Replacements in an antibody Fv modelled against ribosomal protein S5

The target was ribosomal protein S5 from Vandammella animalimorsus, possibly a single domain of it. The binder was an antibody Fv, with its heavy (HC) and light (LC) variable domains each numbered sequentially.

Target sequence: MGVTTIVQCKGRSYVTNSVGGQRARSTISACMAAARLGKKLLHKDFAGVQRIFDLDLPEHATRWEILSKGGAT

Starting Fv: VH: EVQLVESGGGLVQPGGSLRLSCAASGYTFDDYVLHWVRQAPGKGLEWIGGIDPDDGKTIFSPKFKGRFTISADTSKNTAYLQMNSLRAEDTAVYYCARIVSFSGSHYWGQGTLVTVSS VL: DIQMTQSPSSLSASVGDRVTITCRASSSVSNSSFHWYQQKPGKAPKLLIYSASKLQSGVPSRFSGSRSGTDFTLTISSLQPEDFATYYCQQLYIFSRRATFGQGTKVEIK

This is the structural model for those sequences.
């Protein structure tokens, strides 16, 4: 039961969708944008992000699972 | 350091219009959904709607759709609630709030009073 | 839309009593998006419990939150005079900009 996010390119940035009332962005990578969102959501419980391959996404969009130290569930 | 300050409340006649402002500071405005919530005297909290400042998209409680609009000016870190065709039952304290999932990073303004009376 | 029904609508209790307030959601709600607020007359709501059971910083440990199915519970283990207030449950839809409040529970101290 992990929270997921979608990251898209907007100009020079990678930007997450809004999750739990907030977004994150990065000029570095989609992974970094997802990770910054995970840290905003989970703080000390944030354990990283994992790419989810999803063939139904638009081009240049990626899906990520936000992992917590207490496990996915 | 995060602050939300509502303004623009006051006395207005039925059928009138009023625009409320919510000035935000101390955080990256574009990254957080802002909500408008009202409370009539002696009554409970009532969610009006929210806006995502990054894309300007809004959503409303069905009760308020059509008479109220929400907008944001990201250059001023300010959200607005435009209220039209006001009625006596719109008399309330109006709050803006930054509400999130997962954490306790929730912030409310002090509220601004709107009184709709002849 | 998810409806949030609190019970009781009001209660009176003595200082030291254990007080329990229940909020029933009409369908499944994520723990991460369920919150409890306290509001005193003339003040903005104050967050007590976030993510169903996590105590907000600066809130006394006599407050706790729990969940059983779609029933969320706020408990005050030993009611104090300053706990006179109205309590609201609130949920967020994780992927939309929509929120829902319960109708409130007024706690009066005898």
């Amino acid at each position: 039961m992990g929270v997921t996010t979608i990251v898209q390119c907007k100009g020079r940035s990678y930007v997450t969708n809004s999750v739990g009332g907030q977004r994150a962005r990065s000029t570095i990578s989609a992974c970094m944008a997802a990770a910054r969102l995970g840290k905003k959501l989970l703080h000390k419980d944030f354990a990283g992000v994992q790419r989810i391959f999803d063939l139904d996404l638009p081009e240049h969009a990626t899906r990520w699972e936000i992992l917590s130290k207490g496990g996915a569930t | 350091e995060v602050q939300l300050v509502e303004s623009g409340g006051g006395l207005v006649q039925p059928g009138g219009s009023l625009r409320l402002s919510c000035a935000a500071s101390g955080y990256t405005f574009d990254d957080y959904v802002l909500h408008w919530v009202r409370q009539a005297p002696g009554k409970g909290l009532e969610w009006i709607g929210g806006i995502d400042p990054d894309d300007g998209k809004t959503i409303f409680s069905p009760k308020f759709k059509g008479r109220f609009t929400i907008s944001a000016d990201t250059s001023k870190n300010t959200a607005y609630l435009q209220m039209n065709s006001l009625r006596a039952e719109d008399t309330a304290v109006y709050y803006c709030a930054r509400i999130v999932s997962f954490s306790g990073s929730h912030y409310w303004g002090q509220g601004t009073l709107v009184t709709v009376s002849s | 839309d998810i409806q949030m029904t609190q019970s009781p609508s009001s209660l009176s209790a003595s200082v030291g009593d254990r007080v329990t307030i229940t909020c029933r959601a009409s369908s499944s709600v994520s723990n991460s998006s369920f919150h409890w607020y306290q509001q005193k007359p003339g003040k903005a709501p104050k967050l007590l419990i976030y993510s169903a059971s996590k105590l907000q910083s600066g809130v006394p440990s006599r407050f706790s939150g729990s969940r059983s199915g779609t029933d969320f519970t706020l408990t005050i283990s030993s009611l104090q005079p300053e706990d006179f207030a109205t309590y609201y449950c609130q949920q967020l839809y994780i992927f939309s900009r929509r929120a829902t409040f319960g109708q409130g529970t007024k706690v009066e101290i005898k």

The site centred on the target loop running from N17 to R23. Around it lay strand residues T4, K10, V15 and R25, helix residues K40 and L41, and loop residues G2, V3, H43 and T73. Below, binder residues carry the prefix HC or LC, and residues without one belong to the target.

All structures were computed, and each change in binding reflects how a predictive model rated the variant's interface, with nothing measured. Every variant was built on and compared with the parent sequence, meaning the best design up to that point.

(1) HC D52->T was a poorer predicted binder. The aspartate in CDR-H2 had formed a salt bridge with R23, whereas threonine only grazed S18 and R23. A short, neutral side chain probably could not substitute for a carboxylate beside this arginine, and the parent sequence was kept.

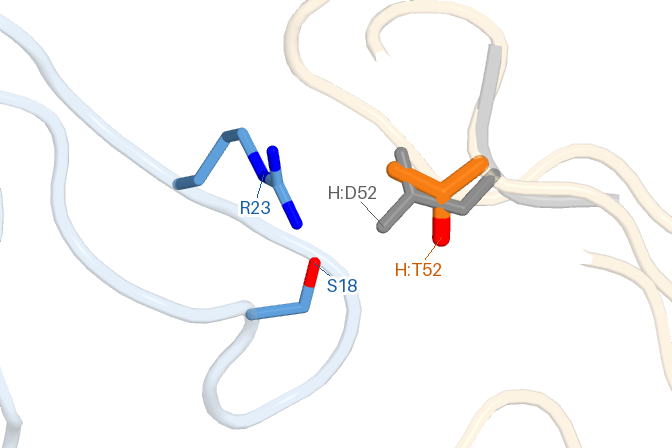
HC D52->T beside target S18 and R23, with the old side chain in gray, the new one in orange and target residues in blue. Here and below, any dashes link polar atoms that lie close in one sampled model; the text counts only contacts that most of the models share.

(2) With HC D31->G, predicted affinity was much lower. Glycine preserved this CDR-H1 position's main-chain hydrogen bond with R23 but gave up the salt bridges to R25 and K40. New contacts from HC D30 to R25, HC D52 to S18 and HC V100 to Q22 did not compensate. The missing charge was the likely cause, perhaps compounded by a more flexible loop.

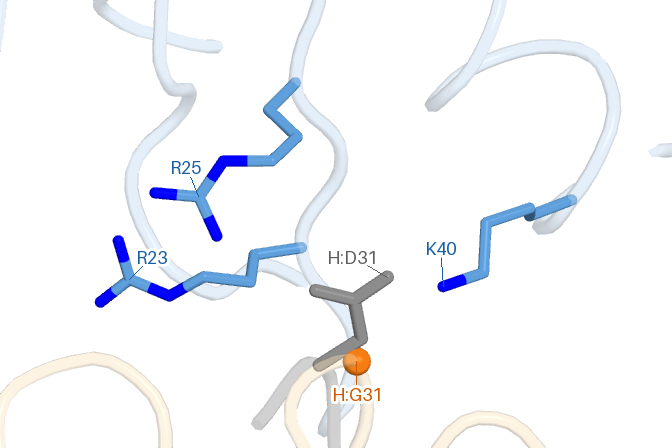
HC D31->G with target R23, R25 and K40.

(3) LC F95->Y improved predicted binding. The phenylalanine in CDR-L3 had rested against V19. Tyrosine kept that contact and added a hydrogen bond to the backbone of T4, so its hydroxyl appeared to supply a polar anchor at no cost to ring packing. This variant became the parent sequence.

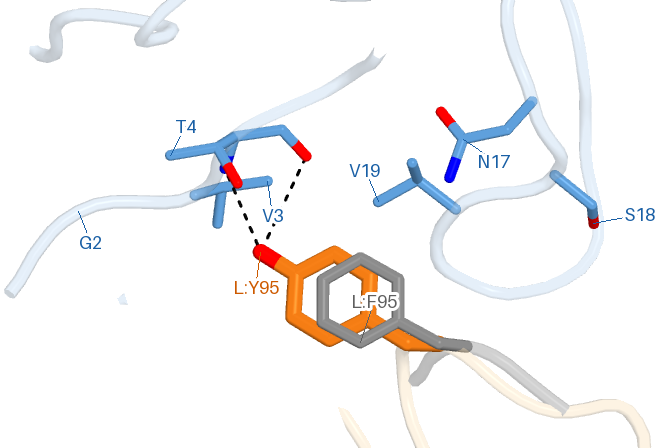
LC F95->Y among target G2, V3, T4, N17, S18 and V19.

(4) HC D30->Q/HC D31->S/LC S32->Y underperformed in silico. HC Q30, like the aspartate before it, made only marginal contact with R23 and R25, and LC Y32 brushed A72 and T73 where serine had no stable partner. HC S31 retained the main-chain bond with R23 but lost the salt bridges to R25 and K40, and a backbone hydrogen bond from HC D54 to K10 also disappeared. Together with variant 2, this suggested a need for an acid at HC 31, although the three replacements were not separated.

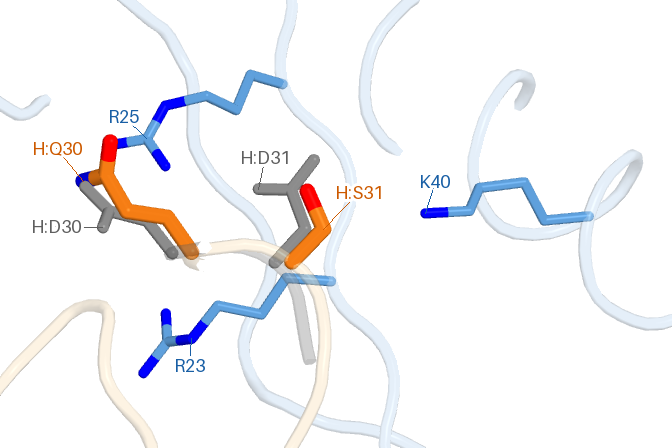
HC D30->Q/HC D31->S near target R23, R25 and K40.

(5) HC Y32->R was predicted to destabilize the complex severely. Like the CDR-H1 tyrosine, arginine lay against Q22, and it even added a hydrogen bond to that residue, while HC D30 and HC D52 gained bonds to R25 and S18. However, it placed a positive charge close to K40. Repulsion, along with removal of the aromatic ring, plausibly outweighed these gains.

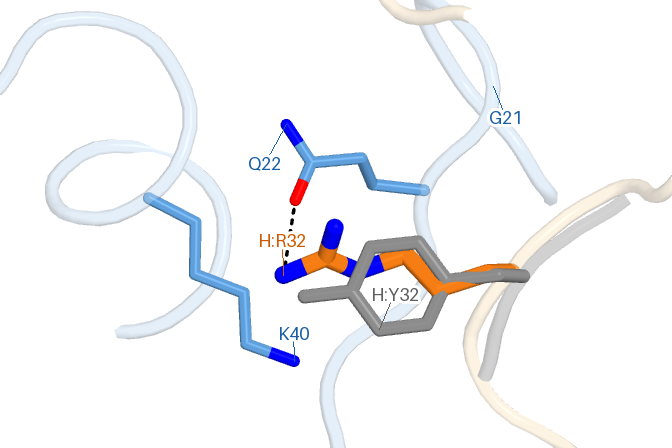
HC Y32->R with target G21, Q22 and K40.

(6) HC D55->E/HC F102->G/LC R97->N was a better predicted binder and became the parent sequence. HC E55 maintained the salt bridge with R23. In CDR-H3, HC F102 had packed against V3, L41, L42 and T73, whereas glycine merely skirted K40, L41 and H43. In CDR-L3, LC R97 had sat near the like-charged R23, and asparagine instead hydrogen-bonded to S18 and to the backbone of S18, G20 and G21.

Elsewhere, HC S101 gained a backbone bond to Q22, LC I94 reached V3, and HC D31 packed against R23 while losing its bridge to K40. Trading repulsion for hydrogen bonds at LC 97 was an attractive explanation, but no replacement was tested alone.

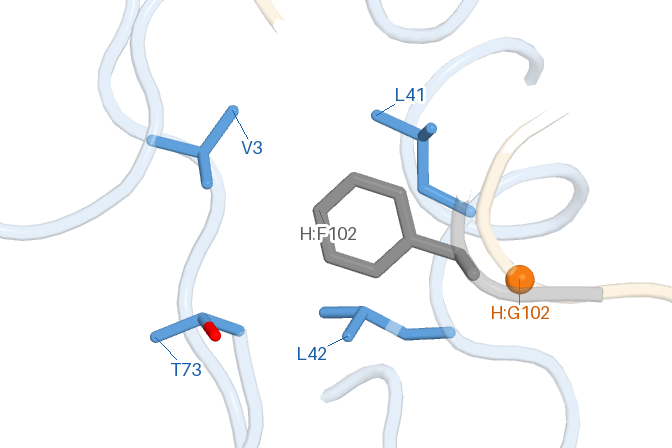
HC F102->G with target V3, L41, L42 and T73.

(7) Predicted binding was sharply reduced by HC S101->P. The CDR-H3 serine had lain against G20 and used its main chain to hydrogen-bond with G20 and Q22. With proline, the complex could not be modelled reliably, so no new contacts could be assigned. Proline lacks an amide hydrogen and restricts backbone geometry, either of which could have disrupted this pairing.

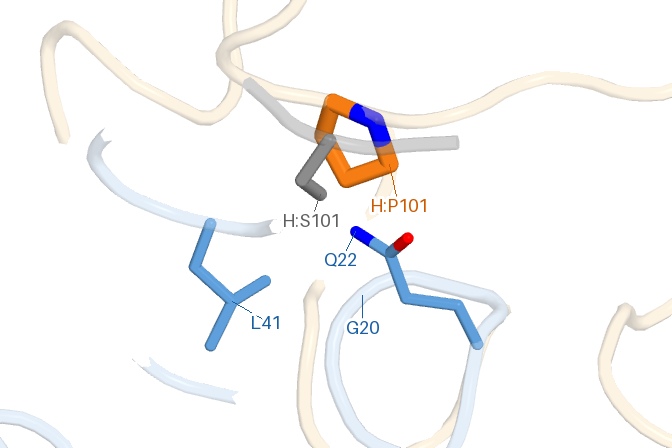
HC S101->P with target G20, Q22 and L41.

(8) HC G104->P/LC L92->I/LC Y93->N had lower predicted affinity. HC P104 made slight contact with H43, where glycine had made none consistently, and neither residue at LC 93 engaged the target. LC I92 lost the leucine's packing on G20. In addition, LC Y95 left V19 and LC N97 lost its bond to G20, although LC K54 gained a salt bridge with D45. The grip of CDR-L3 seemed to have loosened, but the replacement responsible could not be identified.

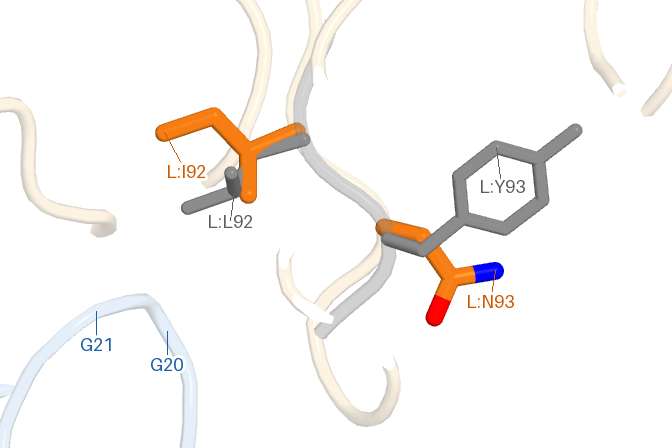
LC L92->I/LC Y93->N near target G20 and G21.

(9) HC V33->I left predicted binding essentially unchanged. Both CDR-H1 residues packed on G21 and paired with its backbone, and isoleucine also reached S18. HC D52 gained a hydrogen bond to S18 as LC N97 lost one, and LC K54 formed a bridge to D45. The extra methyl group was apparently accommodated without benefit, and the parent sequence stood.

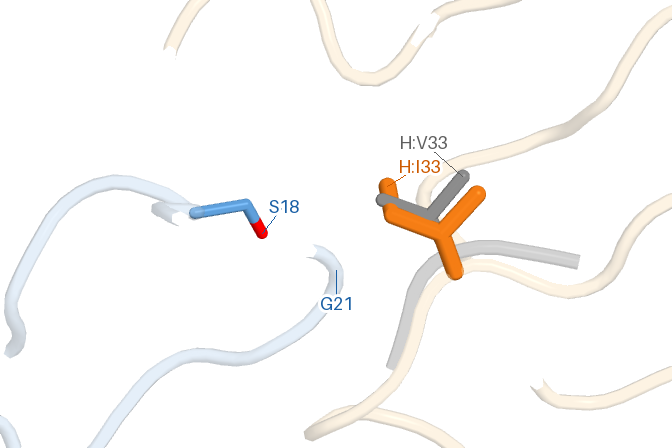
HC V33->I with target S18 and G21.

(10) HC D30->G performed on a par with the parent sequence in silico. The hydrogen bond from this CDR-H1 position to R23 came from the main chain, so glycine preserved it. A bond to S18 again passed from LC N97 to HC D52. Unlike its neighbour HC D31, this aspartate seemed to contribute little through its side chain.

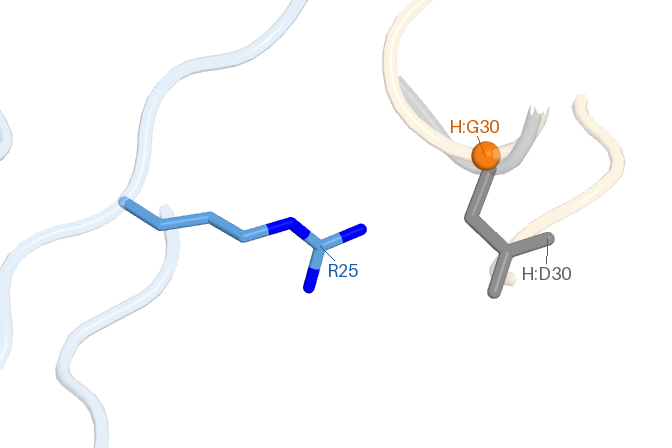
HC D30->G near target R25.

(11) HC Y32->V underperformed in silico. Valine lost the tyrosine's packing against Q22 and made only glancing contact with G21, and LC N97 lost a hydrogen bond to S18. Read with variant 5, this suggested that the position needed enough bulk to cover Q22 without bringing a positive charge toward K40.

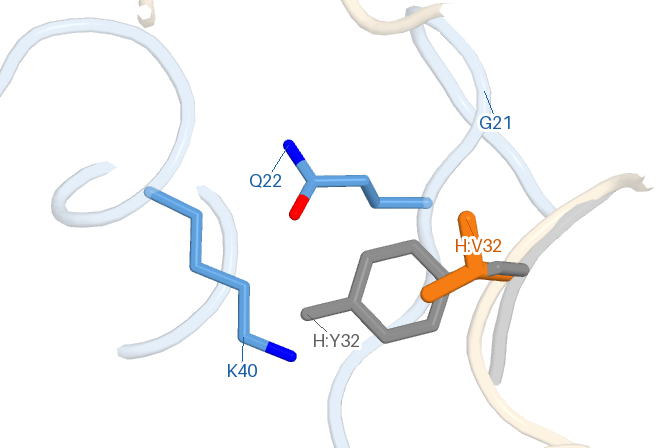
HC Y32->V with target G21, Q22 and K40.

(12) For LC L92->Q, predicted affinity was about the same, and the parent sequence was retained. Glutamine exchanged the leucine's packing on G20 for a hydrogen bond to that residue's backbone, while LC N97 lost its own bond there. The polar contact appeared to have moved within CDR-L3 with no net gain.

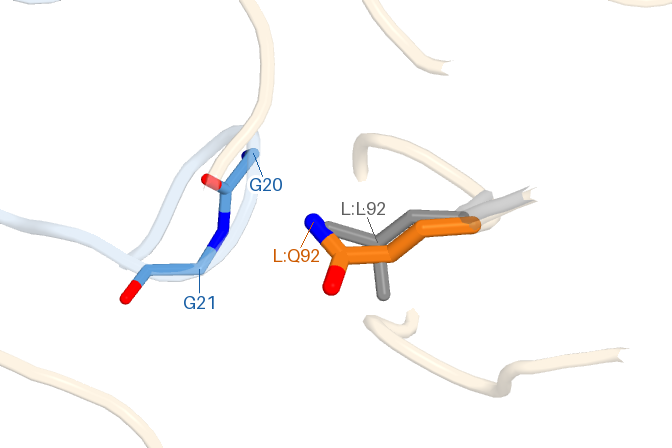
LC L92->Q with target G20 and G21.

(13) HC S103->W/LC Y95->I/LC N97->Y was a far poorer predicted binder. HC W103 packed against H43, which serine had scarcely reached, and new contacts linked HC Y32 to K40 and LC K54 to D45. However, LC I95 only grazed S18, forfeiting the tyrosine's packing on V3 and V19 and its bond to T4. LC Y97 leaned on S18 without the asparagine's hydrogen bonds to the loop. The CDR-L3 losses probably dominated, though the individual effects were unresolved.

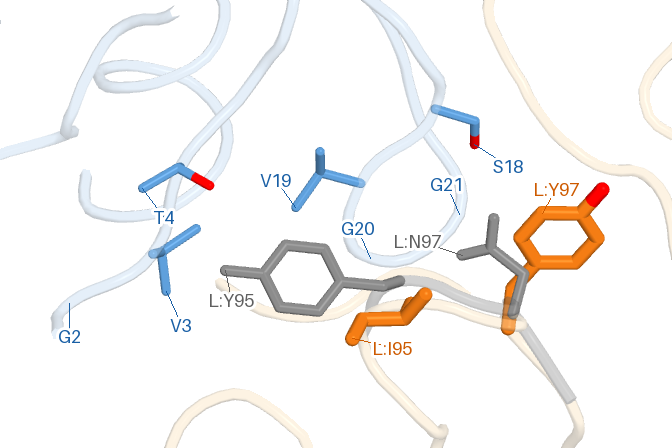
LC Y95->I/LC N97->Y with target G2, V3, T4, S18, V19, G20 and G21.

(14) Predicted binding was effectively unaltered by HC S101->A, which was not carried forward. Alanine reproduced the packing on G20 and the main-chain bonds to G20 and Q22. The hydroxyl therefore seemed dispensable, supporting a backbone explanation for the effect of proline in variant 7.

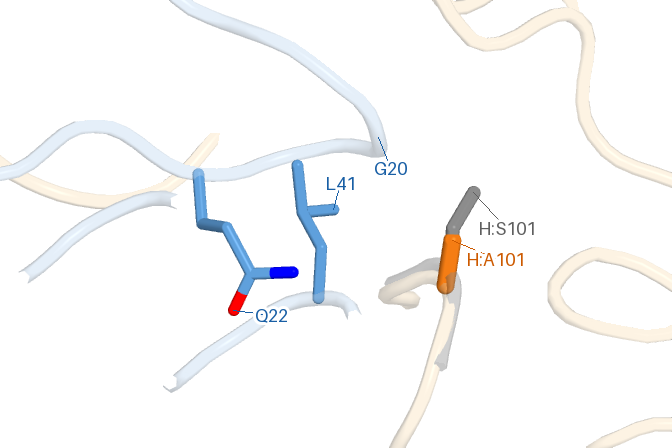
HC S101->A with target G20, Q22 and L41.

(15) HC D54->E was a comparable predicted binder, leaving the parent sequence in place. The longer CDR-H2 acid kept the salt bridges with K10 and R25 and still packed against R23, but no longer formed a bridge with it. With HC D52 and HC E55 already paired to R23, that interaction may have been redundant.

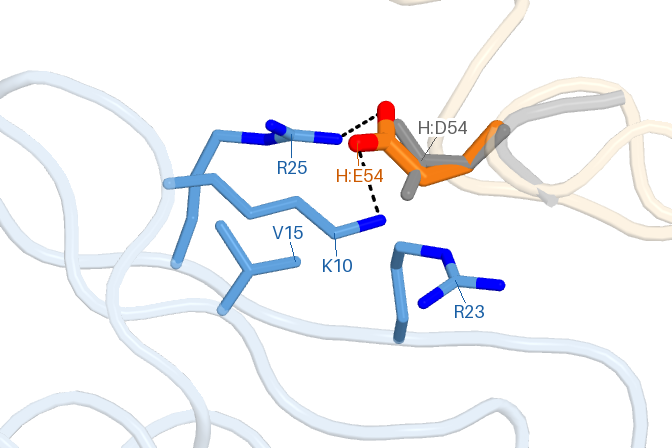
HC D54->E with target K10, V15, R23 and R25.

The best design overall was variant 6, which carried HC D55->E/HC F102->G/LC F95->Y/LC R97->N relative to the starting Fv. It greatly outperformed the starting Fv in silico, and its interface was modelled with confidence.

Final Fv: VH: EVQLVESGGGLVQPGGSLRLSCAASGYTFDDYVLHWVRQAPGKGLEWIGGIDPDEGKTIFSPKFKGRFTISADTSKNTAYLQMNSLRAEDTAVYYCARIVSGSGSHYWGQGTLVTVSS VL: DIQMTQSPSSLSASVGDRVTITCRASSSVSNSSFHWYQQKPGKAPKLLIYSASKLQSGVPSRFSGSRSGTDFTLTISSLQPEDFATYYCQQLYIYSNRATFGQGTKVEIK

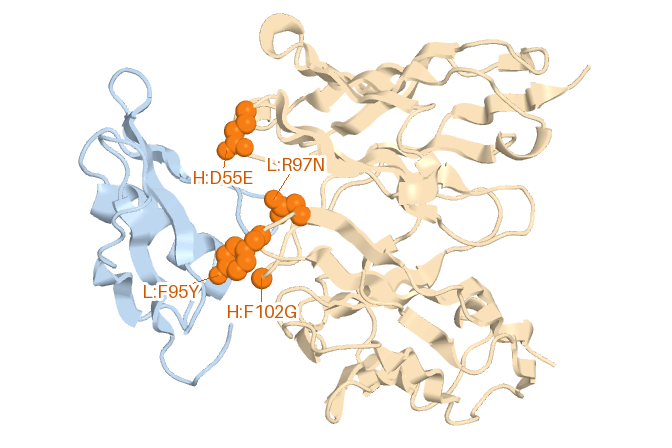
The final complex, with the target in pale blue, the binder in pale orange and side chains differing from the start as orange spheres.

Overall, the predictions favored acidic side chains facing K10, R23 and R25, notably at HC 31 and HC 52. Either acid served at HC 54, both appeared compatible with HC 55, and HC 30 needed no charge. Along G20 to Q22, they favored main-chain pairing, with valine or isoleucine at HC 33, serine or alanine at HC 101, and LC I94 alongside, plus tyrosine at HC 32 to cover Q22. In CDR-L3, they favored tyrosine at LC 95 to span V3, T4 and V19, and leucine or glutamine at LC 92. Asparagine at LC 97 also appeared well suited, though it was only assessed in combination.

The predictions disfavored removing the key acids, placing positive charge near K40 and probably R23, shrinking HC 32 to valine, and introducing proline at HC 101. Added peripheral contacts, such as those to H43 or D45, did not make up for losses on the central loop.